# Side-chain swaps in a minibinder against a DUF5333 family protein

A phenylalanine on one of the target's helices lay at the center of the site, surrounded by side chains from the first and third helices of a 65-residue minibinder. The target was a DUF5333 family protein from an unclassified Shimia, or possibly one domain of it. Every structure and effect on binding described here came from computation, not experiment.

Target sequence: MKLRFVFAVGLGVVSIGSPALAQSKYDVFVGQYMAAAHVVTNCDEFTVSSAQEAGTIAKTQEGLRRQKVLKSLFYGKTAWLNAQGDSTLSERGVDPKNTKKICRFGRAVVGTDDAIGRFLGKK

Starting binder: MEEAFRLFKLFFGNTSSNGAEELVKKYEKVIEEMKKKGVDEEKVLEKMADLHQKVIEAVKKEKKQ

Folding the sequences together gives this model.
């Protein structure tokens, strides 16, 4: 029992950190996929699901329209797609510029039903 | 809006490979031709998803060499 209690909570910022980012279920899903893609870019031990597999997961796990997800992935601007991924990692407490933390995160979630980890596989 | 580098961006944002790069260029031309012929957008998106899967599979094969 120490100071942790020290009030990480007291910042009340919990709700504020997400308002602008969680605008649609499609943007959230795309951000989760792009976060996984960013993990693979930074950590050579992983693979990422294809867009085909991601579309299947969107439909079966999230009730999202497959074609709308594919359109976002294939026609979305690169900068926007990368920003969705970076924001998604940041929301999980992972600095998207810190390769060691990104790889550690990947190892923690690969092979699980995590919202990002479900798109990751081991080589 | 019609910058057709989606197969390339998704792939090269994740990993890189000489064989995959050539395959992406080939497949982007296929998609461009489908669009020029007026192929329905849903069919184009499904073709893109299929080709993206093939690129990822080819990359996995190359890295095992």
């Amino acid at each position: 029992m120490k100071l942790r209690f020290v009030f990480a909570v007291g910042l009340g910022v919990v709700s504020i950190g997400s308002p602008a980012l969680a605008q649609s279920k499609y943007d959230v899903f795309v951000g989760q996929y792009m976060a996984a893609a960013h993990v693979v870019t930074n950590c050579d031990e992983f693979t990422v699901s294809s867009a085909q597999e991601a579309g299947t997961i969107a439909k079966t796990q999230e009730g999202l329209r497959r074609q709308k997800v594919l359109k976002s992935l294939f026609y979305g601007k690169t900068a926007w797609l990368n920003a969705q991924g970076d924001s998604t990692l940041s929301e999980r407490g992972v600095d998207p510029k810190n390769t060691k933390k990104i790889c550690r995160f990947g190892r923690a979630v690969v092979g699980t039903d995590d919202a990002i980890g479900r798109f990751l596989g081991k080589k | 809006m019609e910058e057709a580098f989606r197969l390339f961006k998704l792939f090269f944002g994740n990993t890189s490979s000489n064989g995959a790069e050539e395959l992406v260029k080939k497949y982007e031309k296929v998609i461009e031709e489908m669009k020029k012929k007026g192929v329905d957008e849903e069919k184009v998106l499904e073709k893109m998803a299929d080709l993206h899967q093939k690129v990822i599979e080819a990359v996995k094969k190359e890295k095992k060499q």

That phenylalanine, target F74, touched binder L7, L10, L45, M48, A49 and H52. Nearby, binder E41 and E46 formed salt bridges with target K71 and R66, respectively. Each variant was built on the running best, initially this starting binder.

## 1. R6F and H52R

When R6F and H52R were modeled, the complex was strongly destabilized. Binder R6 had hydrogen-bonded to the backbone of target F74 and G76, and binder H52 to that of target A51. Phenylalanine cannot donate such bonds, and arginine is longer than histidine, but no reliable pose emerged to show which mattered.

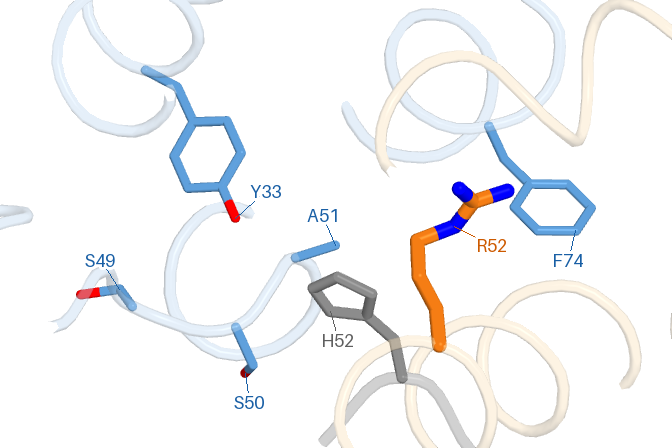
H52R, with the old side chain gray, the new one orange, and target Y33, S50, A51 and F74 blue. Only one of the repeated predictions is pictured each time, with dashes for its possible hydrogen bonds; the text counts only contacts that most of the models share.

## 2. L45M

The predicted affinity conferred by L45M trailed that of the running best. On helix 3, leucine had rested against target L70, K71, F74 and Y75. Methionine reached target Q67 but lost F74, suggesting that the branched side chain fitted better beside the ring.

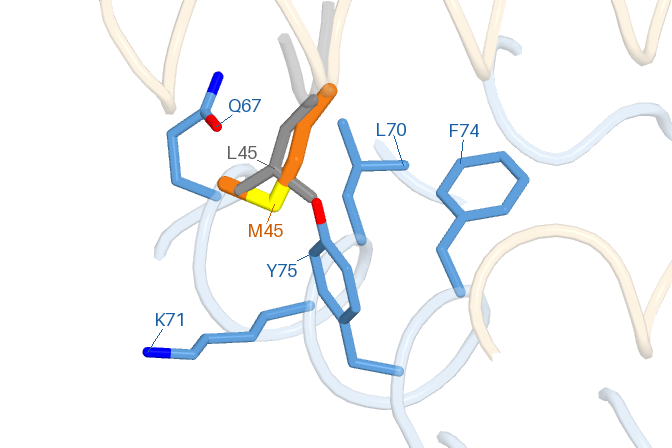
L45M among target Q67, L70, K71, F74 and Y75.

## 3. E46L and M48F

The E46L and M48F variant was predicted to bind far less tightly than the running best, and could not be placed with confidence. Leucine could not replace the glutamate's polar bonds to target R66 and Q67, while phenylalanine may have been too bulky against target F74 and Y75.

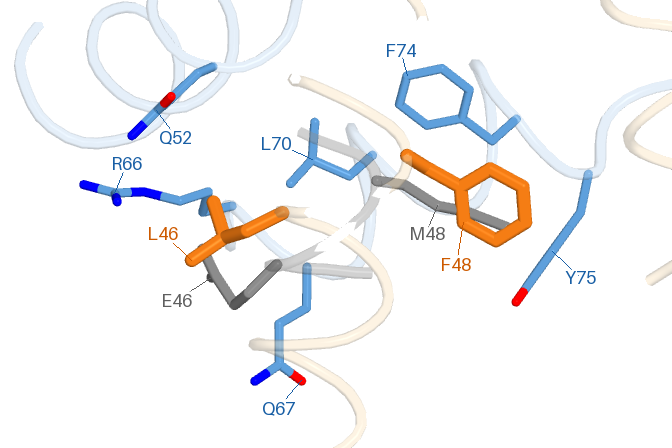
E46L and M48F with target R66, Q67, F74 and Y75.

## 4. N14S and H52L

Binding was computed for N14S with H52L, which hurt it badly and left the pose uncertain. Binder N14, in a loop, had only grazed target V40, whereas binder H52 had fitted against target S50, A51 and F74. Losing the histidine and its hydrogen bond was a plausible cause, though neither swap was isolated.

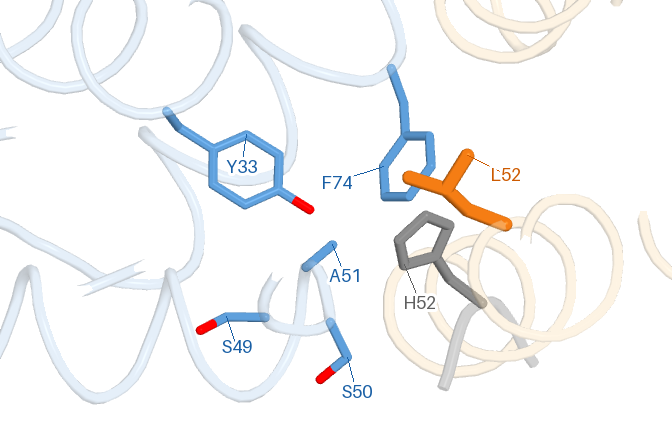
H52L beside target S50, A51 and F74.

## 5. G13K

The G13K mutant was expected to bind about as well as the running best. The loop glycine had brushed target T41, and lysine found no lasting partner. The swap was not kept.

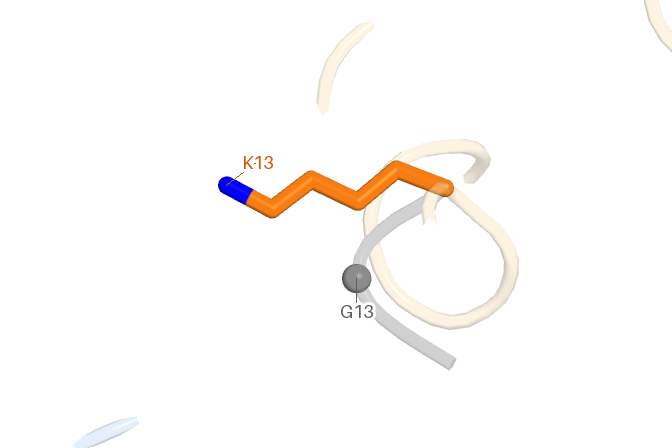
G13K, with the old binder laid onto the new pose and no target residue near enough to draw.

## 6. K35P

When K35P was modeled, the complex was severely destabilized. The lysine had leaned on target Y75 and hydrogen-bonded to it. Proline could not supply that bond and may also have distorted helix 2, although there was no dependable pose to inspect.

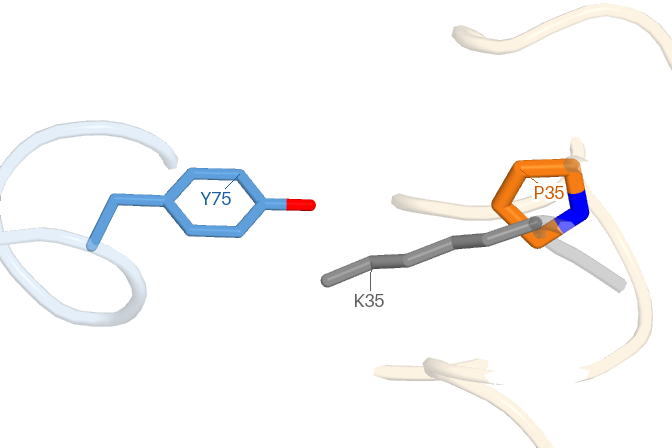
K35P near target Y75, with the variant laid onto the earlier pose.

## 7. Q53A

The predicted affinity conferred by Q53A exceeded that of the running best. Glutamine on helix 3 had pressed against target S50 and Q52, which alanine only skimmed, and binder K63 gained contact with target K123. A small, helix-favoring residue perhaps let the helix settle more comfortably. Q53A was carried forward.

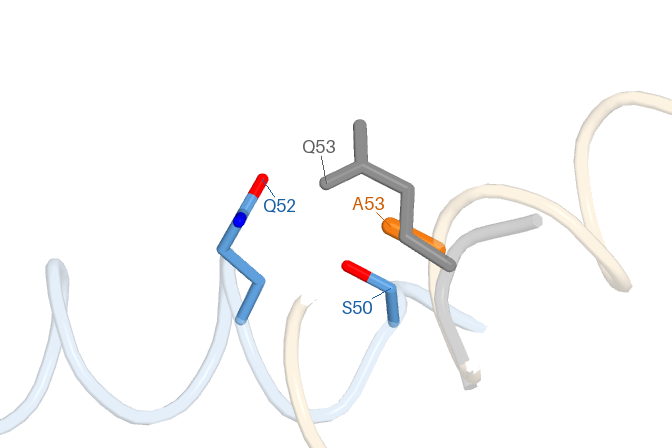
Q53A opposite target S50 and Q52.

## 8. N14L and K63R

The N14L and K63R variant was predicted to bind more tightly than the running best. The loop asparagine's hydrogen bonds to the backbone of target V40 and T41 gave way to leucine packing against those residues, both of which offer methyl groups. Arginine, like lysine, lay against the similarly charged target K123. Binder A4 gained contact with target Y75, while binder E41 lost its packing against target K71. Both swaps were kept, their separate contributions unknown.

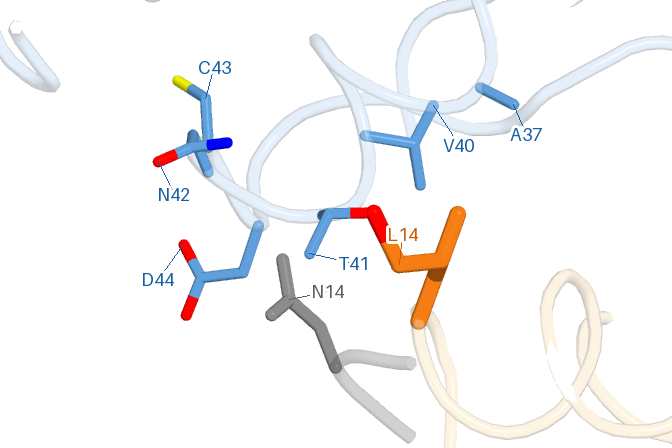
N14L near target A37, V40 and T41.

## 9. F11W and E46L

Binding was computed for F11W with E46L, which weakened it greatly. On helix 1, the larger ring traded target M34 for V40 and V48. Leucine gave up the salt bridge to target R66 and the hydrogen bond to Q67, scarcely reaching L70. Binder L45 and M48 also lost target F74 and Y75, respectively, suggesting a disturbance at the center of the interface.

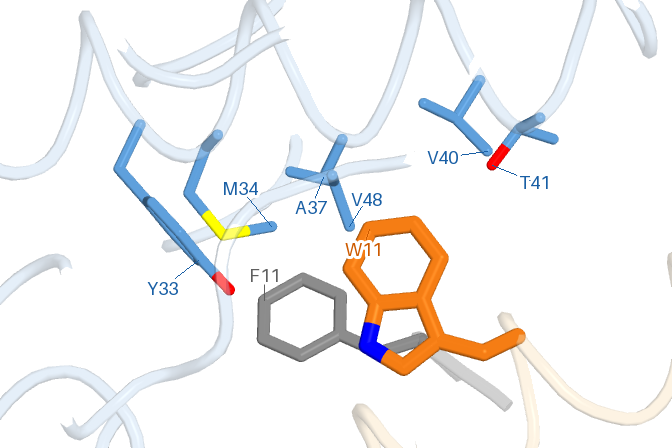
F11W among target M34, A37, V40 and V48.

## 10. I56V and K60D

The I56V and K60D mutant was expected to bind more avidly than the running best. The two helix 3 positions kept their respective partners, target S50 and T47. Farther along, binder R63 gained a hydrogen bond to the backbone of target D44, and binder K64 met target K123. Shorter side chains may have let the helix end approach more closely. Both swaps were carried forward.

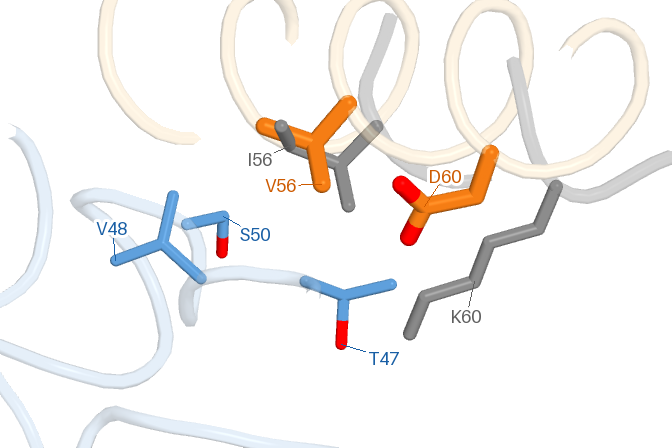
I56V and K60D beside target T47, V48 and S50.

## 11. E46D and M48L

When E46D and M48L were modeled, the complex was destabilized. Aspartate preserved the bonds to target R66 and Q67, and leucine still touched target F74 and Y75. The contacts did not explain the loss.

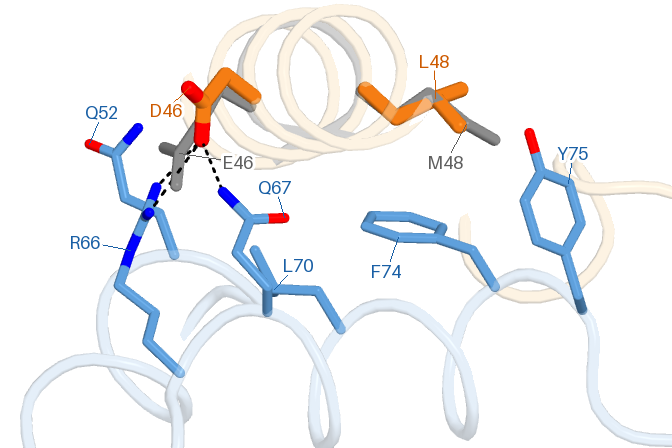
E46D and M48L with target R66, Q67, F74 and Y75.

## 12. M48Y and V56I

The predicted affinity conferred by M48Y and V56I fell far below that of the running best. Tyrosine retained target F74 and Y75, and isoleucine retained target S50. However, binder L7 lost target L73, binder D60 lost target T47, and binder R63 lost a hydrogen bond to the backbone of target F46. The added bulk may have nudged the binder outward.

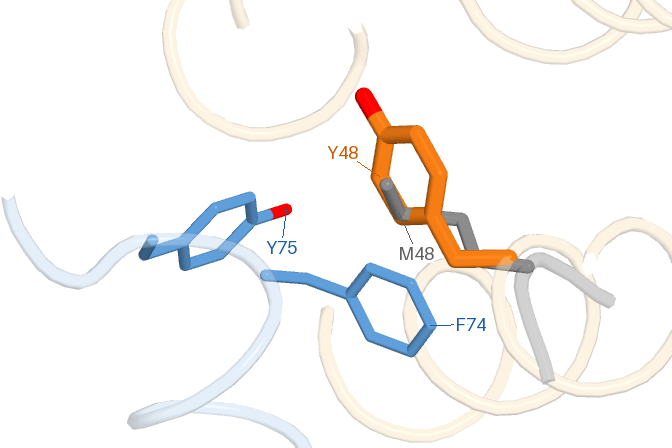
M48Y against target F74 and Y75.

## 13. E42L and M48F

The E42L and M48F variant was predicted to bind much less tightly than the running best, with no trustworthy pose. Binder E42 had lain against target Q67, a polar neighbor probably ill suited to leucine. Together with variants 3 and 12, this cast suspicion on rings at binder position 48, though each came with another swap.

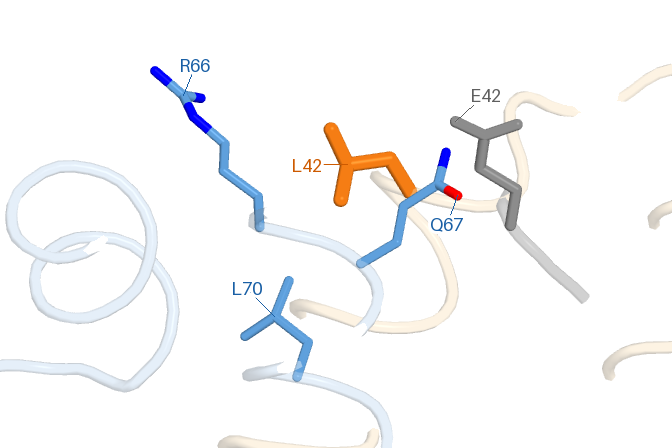
E42L near target R66, Q67 and L70.

## 14. M48L

Binding was computed for M48L alone, which hurt it. Leucine held target F74 but lost Y75, and binder K64 left target K123. New contacts from binder A4 to the backbone of target F74, and from binder A53 to target Q52, did not compensate. Since leucine had touched both rings in variant 11, methionine's advantage may have been its flexible fit more than its reach.

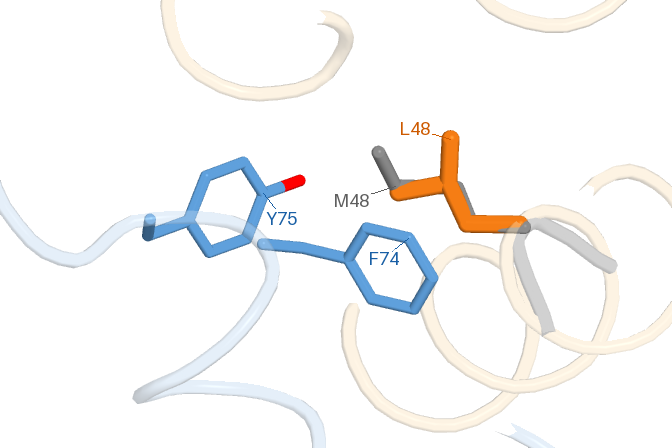
M48L beside target F74 and Y75.

## 15. Y27E

The Y27E mutant was expected to bind far less avidly than the running best. Neither side chain at this helix 2 position had a stable target contact, yet binder L7 lost target L73, and binder R63 lost its salt bridge to target D44. Replacing a ring with a charge may have unsettled the binder's own fold.

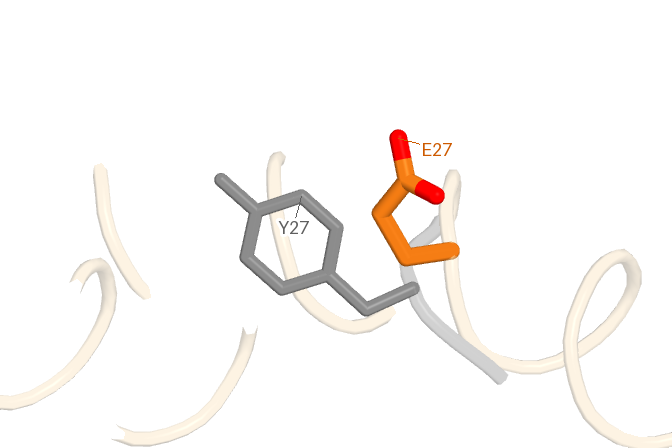
Y27E, with no target residue near enough to draw.

## 16. L7I and E46R

When L7I and E46R were modeled, the complex was greatly destabilized and its arrangement uncertain. Binder L7 had nestled among target Y33, M34, L73 and F74, where isoleucine's different branching might fit poorly. Arginine put a positive charge where glutamate had paired with target R66, probably causing repulsion.

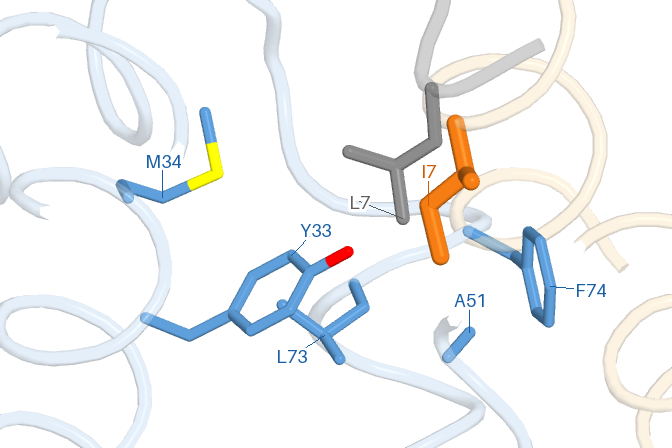
L7I among target Y33, M34, L73 and F74, with the variant laid onto the earlier pose.

## 17. E3W and V56I

The predicted affinity conferred by E3W and V56I lagged far behind that of the running best. Near the binder's N terminus, tryptophan merely grazed target F74, as glutamate had, while isoleucine stayed on target S50. Binder A49 gained target F74, but binder A4 lost target Y75. As in variant 12, binder D60 and R63 lost their links to target T47 and F46, implicating the shared V56I without isolating it.

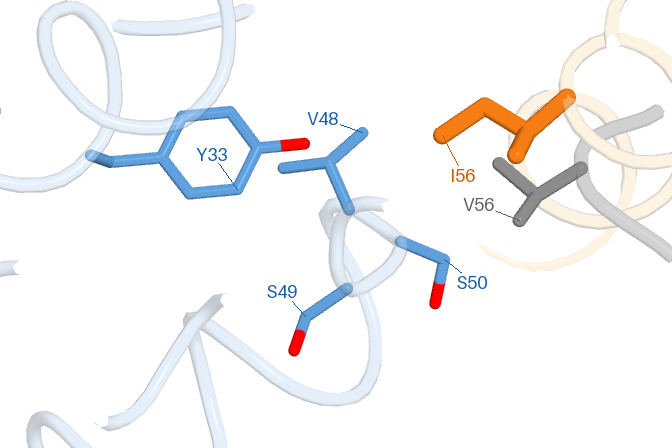
V56I near target Y33, V48, S49 and S50.

## The overall best design

Variant 10 was the overall best, carrying N14L, Q53A, I56V, K60D and K63R. It was predicted to bind far better than the start, with a confidently modeled interface.

Final binder: MEEAFRLFKLFFGLTSSNGAEELVKKYEKVIEEMKKKGVDEEKVLEKMADLHAKVVEAVDKERKQ

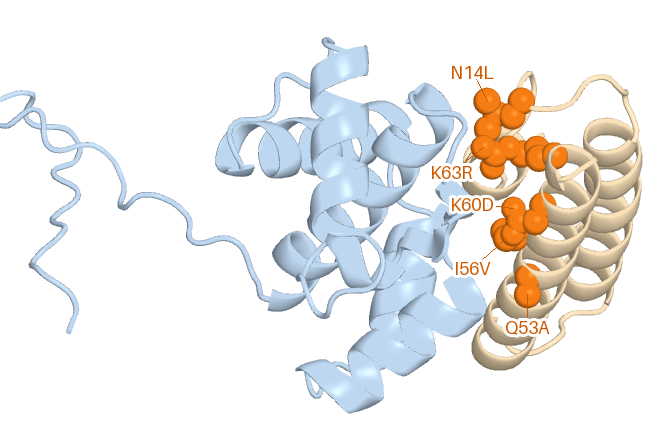
The final complex, with the target pale blue, the binder pale orange and the side chains changed from the start as orange spheres.

## What this target wants from a binder

The predictions favored a close nonpolar fit around target F74 and Y75, supplied by binder L7, F8, L45 and M48. Single swaps supported branched leucine at 45 and flexible methionine at 48. Around this patch, the best design kept binder R6 and H52 bonded to the target backbone, and acidic E41 and E46 opposite target K71 and R66, though none was tested alone.

Along binder helix 3, the predictions favored smaller side chains: alanine at 53, and valine at 56 together with aspartate at 60. Arginine at 63, adopted alongside leucine at 14, ultimately reached target D44 and F46.

They disfavored proline at binder position 35, glutamate at 27 and, in paired swaps, rings at 48, replacement of H52 and loss of the negative charge at 46.